Side-chain recognition between a minibinder and a DNA methyltransferase

The starting design was a 64-residue minibinder that laid two helices against a DNA methyltransferase. All structures and outcomes described here are computed predictions, and none has been checked by experiment.

Target sequence: MAKRYQIILADPPWCYGSRGARGGKFGELDYSSMTISDMCRMDVESIASPVAHLYMWVTSPFLADCHAVASAWGFKQFIRCEKVWGKVKESGARHGVCGPHGMSDCEFLLLFARGGKTTSMYNGKKRNQYQLEKLPFTGKHSEKPDEFRDMIDHKYVDGLSKLEMFARYSVEGWDVFGNEAPNSITIETKPC

Starting design: SGLEIMIAATEEQIAALRAEIAEDDANPDGGVTPEEKRRKRRMLEIEIIALQVLIEFLQAALNQ

Here is the predicted structure of the unmutated complex.
């Protein structure tokens, strides 16, 4: 039986335009930068447990598209905004970047689900976890603070199968798939 | 649409936070220090603001 994941954390390499689907060998996706269409073609559903959670990082330009991507992956239920990352400098001051659409200092970690009663995966311990987290932005490769993965881990019973998609490195307790990681799995692509 | 679904869910999330504030206001001495209570209230209010920003982005996307 192929392994199926109950918890998936994804930091998609969002990209506008026609760049990308054809960057790999013989129709394979280029996981360093992907269009919305490329992401929808990933057969995440085949490796997702029938009852599962998906945590997806989304920046404001791609909020229009993230529900469609999650649905294509088999996660048709939007649950909530789980975390908001308020970017700060190491000094604690707000981090801002000038771009064509103004300044952005927040990113959103959205929770989607598939199947029924997914709350059975929670360990039931009370947590005073606030949704807004002000954590340093290091400036490297849109890397997210490791604290967010730790916050996810603390919510669940032990022994669940966990996958980090678009991972940069291996982490104990999580299988990984990503352009820069020693991949634990292969994810198939759907036909066009 | 997926945008409308996310907006509605986020509005429900905000409503739950506001209900928590109202419940705390109704029970001002719920076994915590006054300082802890003020900190919690401020955190809940800041979370509501962050979610309102999310709704603003979602609504802007819906209107495109």
């Amino acid at each position: 039986m192929a392994k199926r994941y109950q918890i998936i954390l994804a930091d998609p390499p969002w990209c506008y335009g026609s760049r990308g689907a054809r960057g790999g060998k013989f129709g394979e996706l280029d996981y360093s930068s992907m269009t919305i269409s490329d992401m929808c073609r990933m057969d995440v559903e085949s490796i997702a447990s029938p009852v599962a959670h998906l945590y997806m990082w989304v920046t404001s330009p791609f909020l229009a598209d993230c529900h469609a991507v999650a649905s294509a992956w088999g996660f048709k239920q939007f649950i909530r905004c789980e975390k908001v990352w308020g970017k700060v400098k190491e000094s604690g001051a707000r981090h801002g970047v000038c771009g064509p659409h103004g300044m952005s200092d927040c990113e959103f970690l959205l929770l989607f689900a598939r199947g029924g009663k997914t709350t059975s995966m929670y360990n039931g311990k009370k947590r005073n976890q606030y949704q807004l987290e002000k954590l340093p932005f290091t400036g490297k490769h849109s890397e997210k603070p490791d604290e967010f993965r730790d916050m996810i881990d603390h919510k669940y019973v032990d022994g669940l199968s966990k996958l980090e998609m678009f991972a940069r490195y291996s982490v104990e307790g999580w299988d990984v798939f990503g352009n820069e990681a020693p991949n634990s799995i292969t994810i198939e692509t759907k036909p066009c | 649409s997926g945008l409308e679904i996310m907006i509605a869910a986020t509005e429900e999330q905000i409503a739950a936070l506001r209900a928590e504030i109202a419940e705390d206001d109704a029970n001002p001495d719920g076994g915590v220090t006054p300082e802890e209570k003020r900190r919690k209230r401020r955190m809940l209010e800041i979370e509501i603001i962050a979610l309102q920003v999310l709704i603003e982005f979602l609504q802007a996307a819906l209107n495109q």

On the binder's first helix, Leu3 rested on target Ala64, Met6 on target Cys66, His67 and Phe78, and Ala9 on target Phe78, while Gln13 reached target Arg80 and Cys81. On the second, Met43 and Glu47 met the target loop bearing Tyr130 and Gln131. Binder Leu51, Leu54, Phe57, Leu58 and Ala61 covered a largely nonpolar surface formed by target Ser60, Leu63, Ala64, Cys81 and Phe108. Each candidate was made by editing the binder and was compared with the parent sequence, the best design up to that point.

(1) The first candidate combined Ala9Val, Gln13Tyr, Leu51Ile and Phe57Val. On the target, Ala9 had touched Phe78, Gln13 Arg80 and the Cys81 backbone, Leu51 Cys81, and Phe57 Ser60, Leu63 and Phe108. The set was predicted to be severely damaging, and no reliable binding arrangement emerged. Lost aromatic surface or crowding by branched side chains may have contributed, but the effects could not be separated.

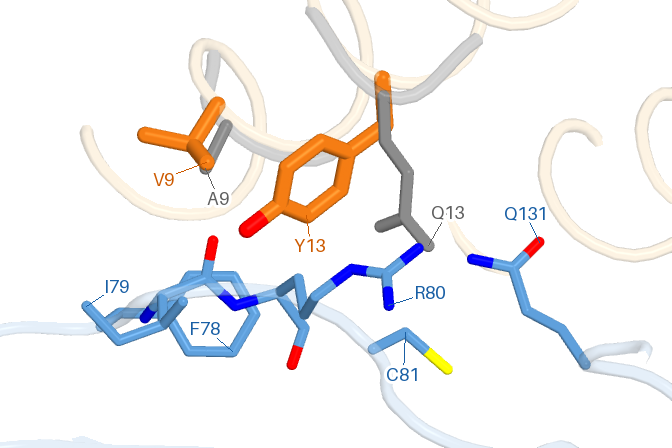
Gln13Tyr and Ala9Val are laid onto the parent's pose near target Phe78, Arg80 and Cys81, with old side chains gray, new ones orange and target residues blue. These views use one predicted model apiece and draw its polar contacts as dashes; the text follows the consensus of the predictions, so the two can differ.

(2) Gln13Asn, Ile46Leu, Glu47Gln and Leu54Val came next. Gln13 and Glu47 had hydrogen-bonded to the target backbone at Cys81 and Gln131, respectively. Ile46 had grazed target Leu132, and Leu54 had lain against target Leu63, Cys81 and Phe108. Heavy damage was predicted, with the binder's placement left uncertain. Though conservative on paper, the edits shortened side chains and removed a charge, possibly weakening several contacts together.

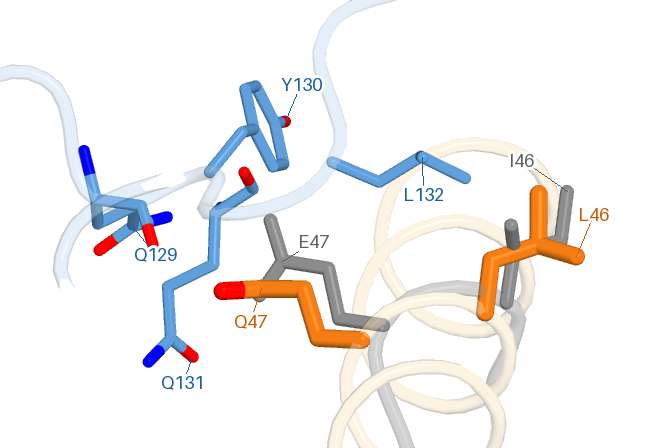
Glu47Gln and Ile46Leu are shown beside target Tyr130, Gln131 and Leu132.

(3) Leu3Met and Ile5Pro altered the start of the first helix, where Leu3 sat on target Ala64 and Ile5 only brushed target His67 and Phe78. The pair was predicted to be highly damaging. No dependable complex was obtained. Proline lacks the backbone hydrogen that a helix uses for bonding and may have distorted this segment, although it was not tried alone.

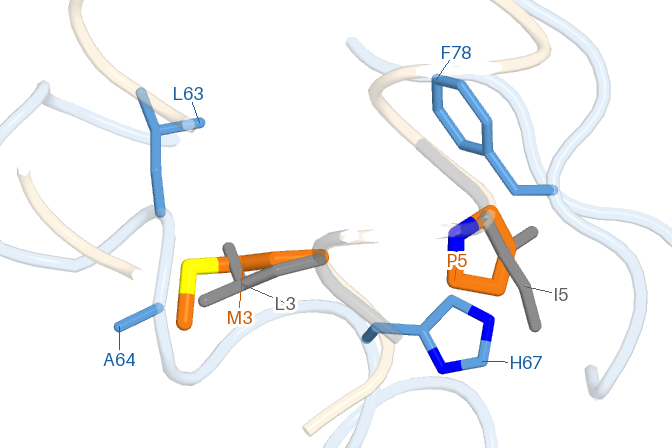
Leu3Met and Ile5Pro are overlaid on the parent's pose near target Ala64, His67 and Phe78.

(4) The single edit Gln13Arg replaced a residue that leaned on target Arg80 and hydrogen-bonded to the backbone of target Cys81. It was predicted to be plainly damaging. The new arginine lay close to target Arg80 and the hydrogen bond was gone, so repulsion between positive charges was a likely cause.

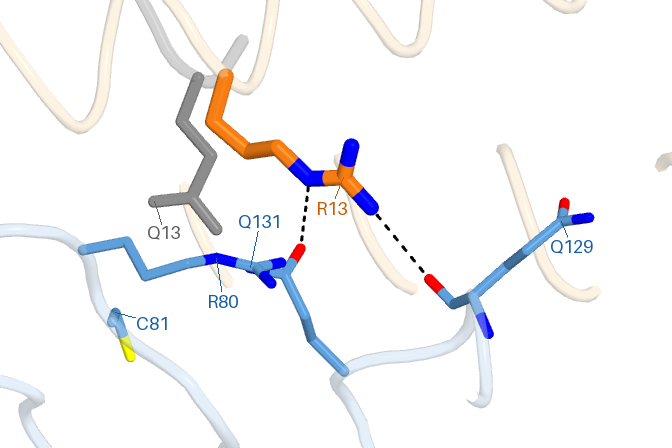
Gln13Arg is shown with target Arg80, Cys81 and Gln131.

(5) This candidate carried Leu17Ala, Ala22Glu, Met43Gln and Ala50Phe. Leu17 had skimmed target Gln131, Ala22 had no lasting partner, Met43 lay on target Tyr130, and Ala50 lightly met target Val84 and Phe108. The prediction was strongly damaging. Phe50 nevertheless reached target Val84, Val97, Cys98, Met103 and Leu132, and Gln43 stayed on Tyr130, while binder Glu47 lost its contact with that ring. The bulky phenylalanine may have shifted the helix, but the contacts did not clearly explain so large a loss.

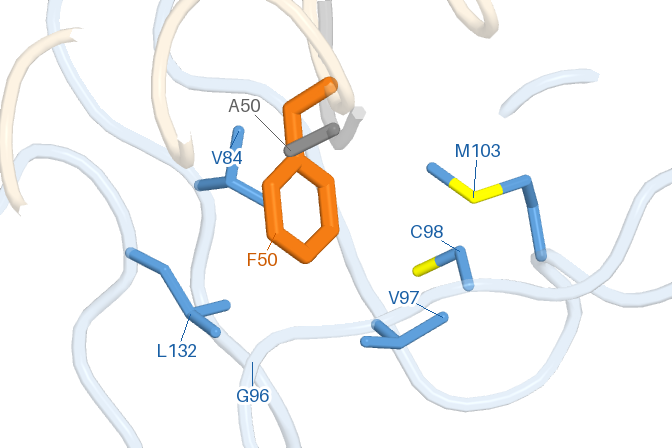
Ala50Phe is shown among target Val84, Val97, Cys98, Met103 and Leu132.

(6) Thr10Leu, Gln13Asn, Met43Phe and Glu47Ile were applied together. Thr10 had been at the edge of target Phe78, and Gln13 against target Arg80 and Cys81. Met43 and Glu47 had shared target Tyr130, with Glu47 also bonding to the target Gln131 backbone. The combination was predicted to be very damaging and gave no settled pose. An isoleucine side chain cannot accept a hydrogen bond, which was one plausible cost.

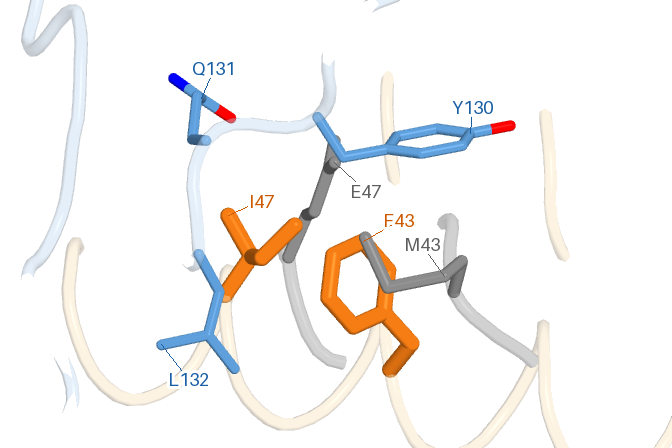
Glu47Ile and Met43Phe are shown next to target Tyr130, Gln131 and Leu132.

(7) The edits were Met6Glu, Leu54Gln, Phe57Leu and Leu58Ala. Met6 had covered target Cys66, His67 and Phe78. The other original residues all touched target Leu63, with Leu54 and Phe57 also meeting target Phe108. Severe damage was predicted, and the binder could not be placed with confidence. Smaller or more polar side chains probably made a poor match for this hydrophobic surface.

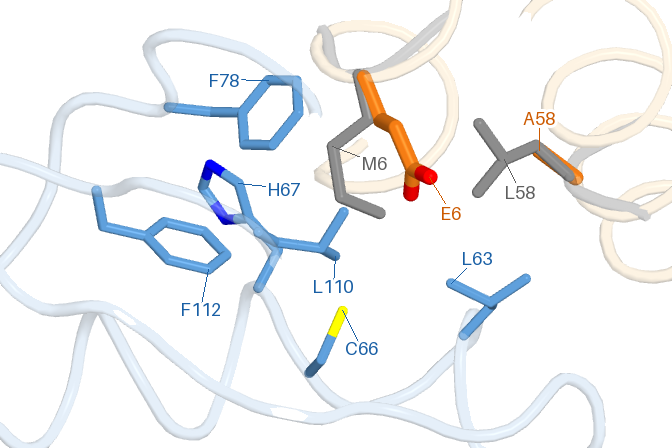
Met6Glu and Leu58Ala are superimposed on the parent's pose near target Leu63, Cys66, His67 and Phe78.

(8) Gly2Asn, Met6Ile, Glu47Tyr and Phe57Asn spanned both helices. Gly2 had just reached target His67, and Met6 had rested on target Cys66, His67 and Phe78. Glu47 had engaged the target Tyr130 loop, and Phe57 target Ser60, Leu63 and Phe108. These edits were predicted to be deeply damaging, leaving no trustworthy pose. Losing a carboxylate at one end of the interface and an aromatic ring at the other could have been responsible.

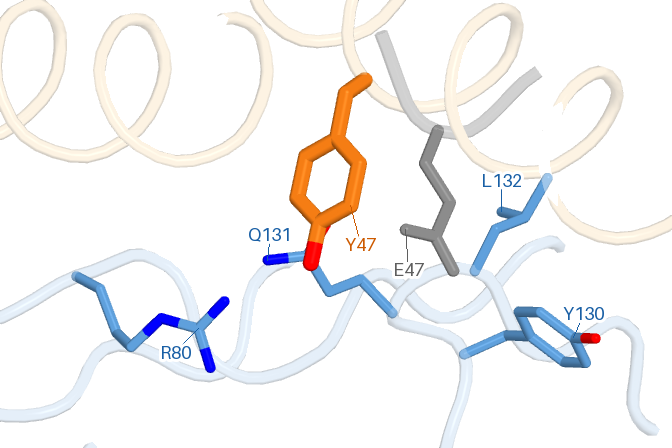
Glu47Tyr is laid onto the parent's pose beside target Tyr130, Gln131 and Leu132.

(9) Another candidate joined Leu3Arg, Ala9Val, Met43Leu and Glu47Ser. Leu3, Ala9 and Met43 had touched target Ala64, Phe78 and Tyr130, respectively, and Glu47 had bonded to the target Gln131 backbone. The result was predicted to be severely damaging, with no well-defined complex. Serine may have been too short to reach the loop, though the accompanying edits made that uncertain.

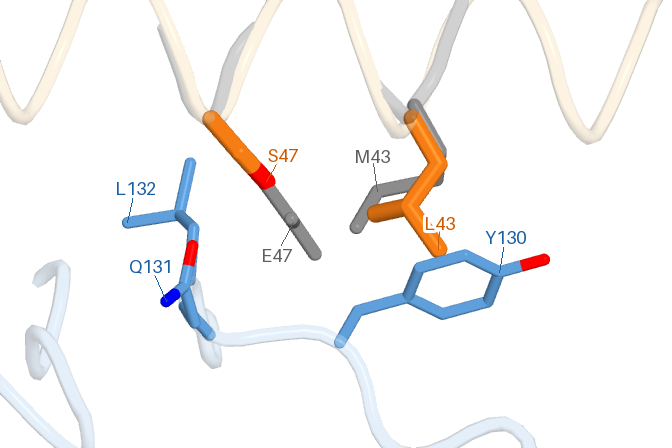
Glu47Ser and Met43Leu are overlaid on the parent's pose near target Tyr130, Gln131 and Leu132.

(10) Ile46Glu and Leu54Phe changed the second helix. Ile46 had made only glancing contact with target Leu132, whereas Leu54 sat among target Leu63, Cys81 and Phe108. The pair was predicted to be clearly advantageous and became the parent sequence. Phe54 lay against target Cys81, Phe108 and Leu110, while Glu46 merely brushed target Tyr130. Binder Leu3, Ala50 and Val53 gained contacts with target Leu63, Leu132 and Cys98, respectively. The larger ring probably filled the hydrophobic site better, although this candidate did not isolate its contribution.

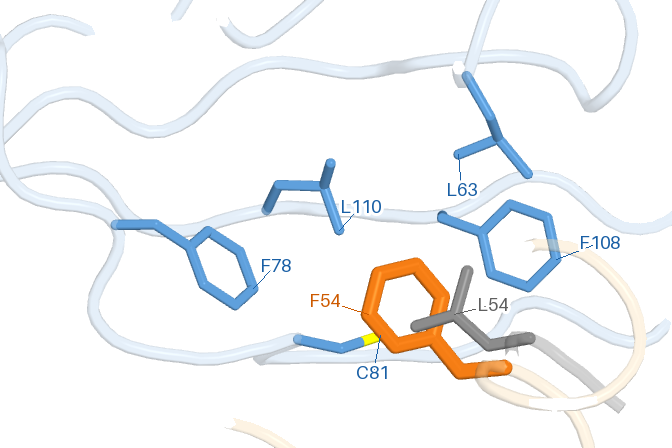
Leu54Phe is shown among target Leu63, Phe78, Cys81, Phe108 and Leu110.

(11) Leu51Glu replaced a side chain that, in the new parent, rested on target Gln131. The edit was predicted to be distinctly advantageous and was carried forward. Glu51 kept that contact, added a hydrogen bond to Gln131 and formed a salt bridge with target Arg80. Binder Glu46 settled on target Tyr130, while binder Gln13 and Glu47 loosened from target Arg80 and Gln131. Pairing a negative charge with the arginine likely outweighed those losses.

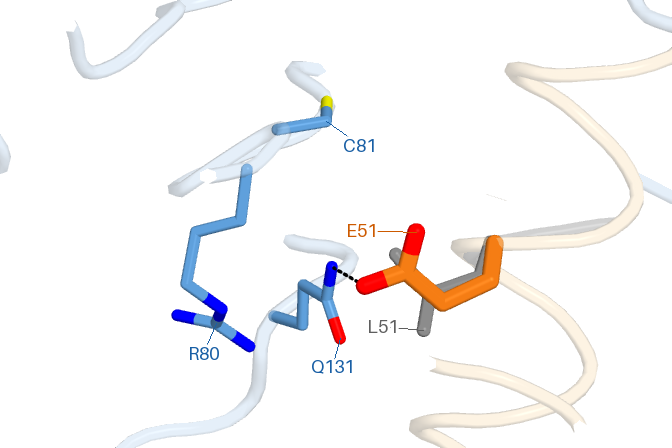
Leu51Glu is shown with target Arg80, Cys81 and Gln131.

(12) Ile5His, Met6Ile, Glu56Trp and Phe57Asn followed. On the target, Ile5 had touched His67, Met6 Cys66 and Phe78, Glu56 Pro100, and Phe57 Ser60, Met103, Cys106 and Phe108. The set was predicted to be greatly damaging. His5 and Trp56 found no stable partners, and Ile6 met target His67 and Phe78. Asn57 hydrogen-bonded to target Ser60 and still touched Phe108, but no longer reached Met103 or Cys106. Binder Glu51 also lost its salt bridge. The new hydrogen bond apparently could not offset the combined losses.

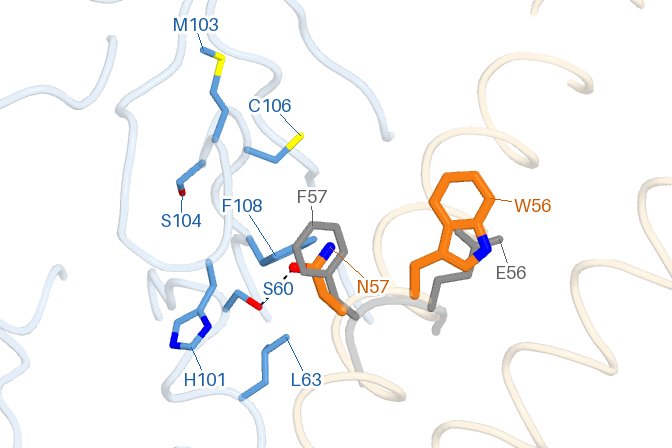
Phe57Asn and Glu56Trp are shown near target Ser60, Met103, Cys106 and Phe108.

(13) This candidate combined Gln13Asp, Glu47Asp, Glu51Leu and Glu56Tyr. Gln13 and Glu47 by now only grazed target Arg80 and Gln131, respectively. Glu51 bonded to both of those residues, and Glu56 touched target Pro100. The set was predicted to be plainly advantageous and became the parent sequence.

Asp47 nestled against target Tyr130 and Gln131 and hydrogen-bonded to the backbone of Gln131 and Leu132. The restored Leu51 met target Cys81 and Gln131, Asp13 stayed at the fringe of target Arg80, and Tyr56 had no steady partner. Binder Glu46 left target Tyr130 for a salt bridge with target Lys134, and binder Leu44 and Ala50 gained target Tyr130 and Val84, though some first-helix contacts lapsed. The shorter acid at 47 may have drawn the helix toward the loop, but no edit could be credited alone.

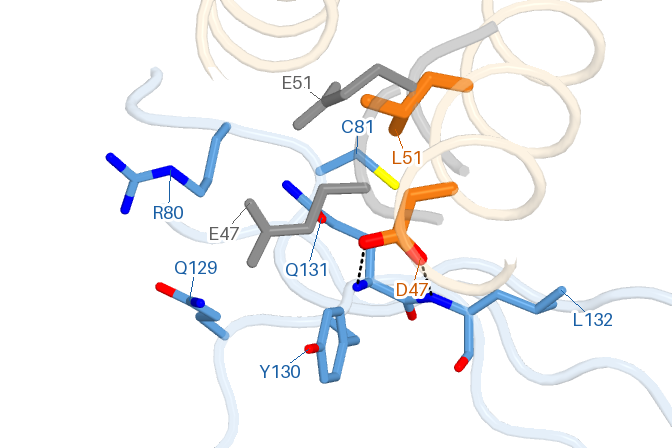
Glu51Leu and Glu47Asp are shown with target Arg80, Cys81, Tyr130, Gln131 and Leu132.

(14) Phe54Met changed a residue now surrounded by target Leu63, Phe78, Cys81, Phe108 and Leu110. This one edit was predicted to be severely damaging, and no convincing pose remained. Methionine is also hydrophobic, so shape probably mattered: its slender, flexible chain may have filled the site less well than a rigid ring.

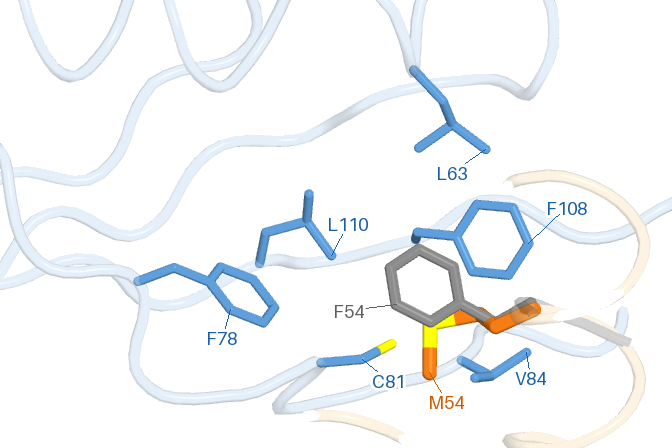
Phe54Met is laid onto the parent's pose among target Leu63, Phe78, Cys81, Phe108 and Leu110.

(15) Glu46Asn removed the charge from the binder residue paired with target Lys134. It was predicted to be tolerated, with essentially no change, and the parent was kept. Asn46 only skimmed target Leu132, and binder Val53 lost touch with target Cys98. The salt bridge thus seemed to add little, perhaps because water competes for charges at the edge of an interface.

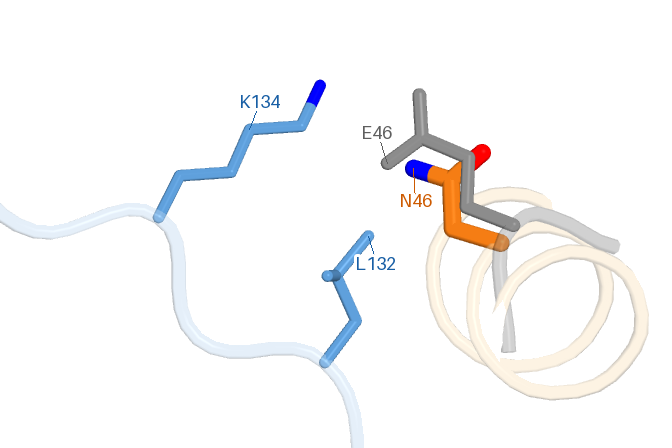
Glu46Asn is shown beside target Leu132 and Lys134.

(16) Glu46Ala, Ala50Arg, Leu51Gln and Phe54Lys ran along the second helix. On the target, Glu46 had paired with Lys134, Ala50 had touched Val84 and Leu132, Leu51 had met Cys81 and Gln131, and Phe54 had filled the site around Phe108. The prediction was heavily damaging, without a credible bound arrangement. Placing long, positively charged side chains on nonpolar surfaces was probably costly.

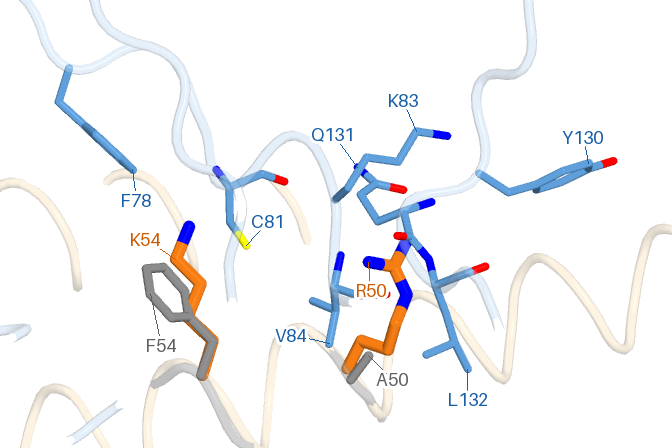
Ala50Arg and Phe54Lys are superimposed on the parent's pose near target Phe78, Cys81, Val84 and Leu132.

(17) Leu17Thr and Leu44Tyr replaced residues that lightly touched target Gln131 and rested on target Tyr130, respectively. The pair was predicted to be tolerated, bringing no real gain, and was not adopted. Thr17 made no lasting contact and Tyr44 remained on target Tyr130, suggesting that either an aliphatic or an aromatic side chain could serve there.

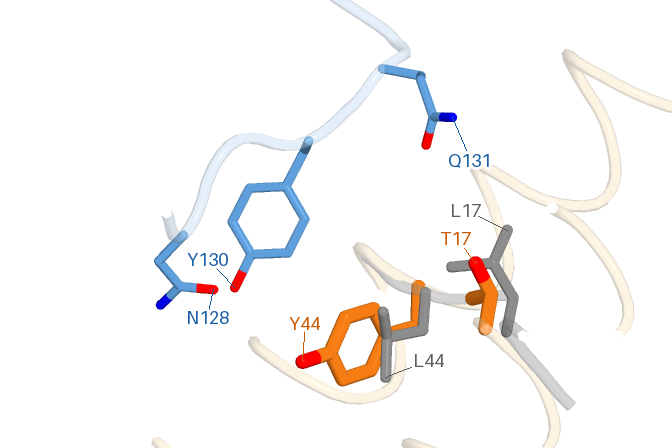
Leu44Tyr and Leu17Thr are shown near target Asn128, Tyr130 and Gln131.

The best design overall was candidate 13, which was predicted to be far better than the start and had a confidently modelled interface. It retained Gln13Asp, Ile46Glu, Glu47Asp, Leu54Phe and Glu56Tyr, with position 51 back at leucine.

Final design: SGLEIMIAATEEDIAALRAEIAEDDANPDGGVTPEEKRRKRRMLEEDIIALQVFIYFLQAALNQ

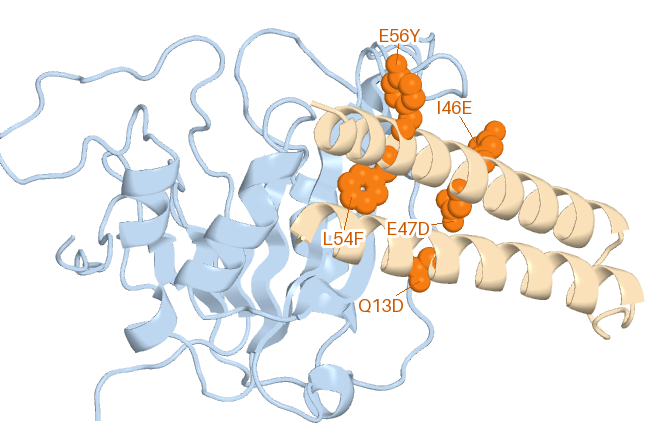
The final complex is shown with the target pale blue, the binder pale orange and the side chains that differ from the start as orange spheres.

Against this target, the predictions favored a hydrophobic center with an acidic contact beside it. The firmest preference was for phenylalanine at binder position 54, amid target Leu63, Phe78, Cys81, Phe108 and Leu110. Nonpolar binder residues Leu3, Met6, Ala9, Phe57 and Leu58 surrounded it, with a small alanine at 50. At binder position 47, an acid able to reach the target backbone at Gln131 and Leu132 appeared favored, aspartate in the best design, while Met43 and Leu44 covered target Tyr130. Evidence for these supporting positions came from combined edits and modelled contacts.

Binder position 51 accommodated either leucine against target Cys81 or glutamate paired with target Arg80, depending on its neighbors, and positions 44 and 46 allowed some latitude. The predictions disfavored arginine at 13, next to target Arg80, and methionine in place of the ring at 54. Less directly, they argued against proline in the first helix, bulky residues at 50, loss of the acid at 47, and small or polar replacements across the hydrophobic center.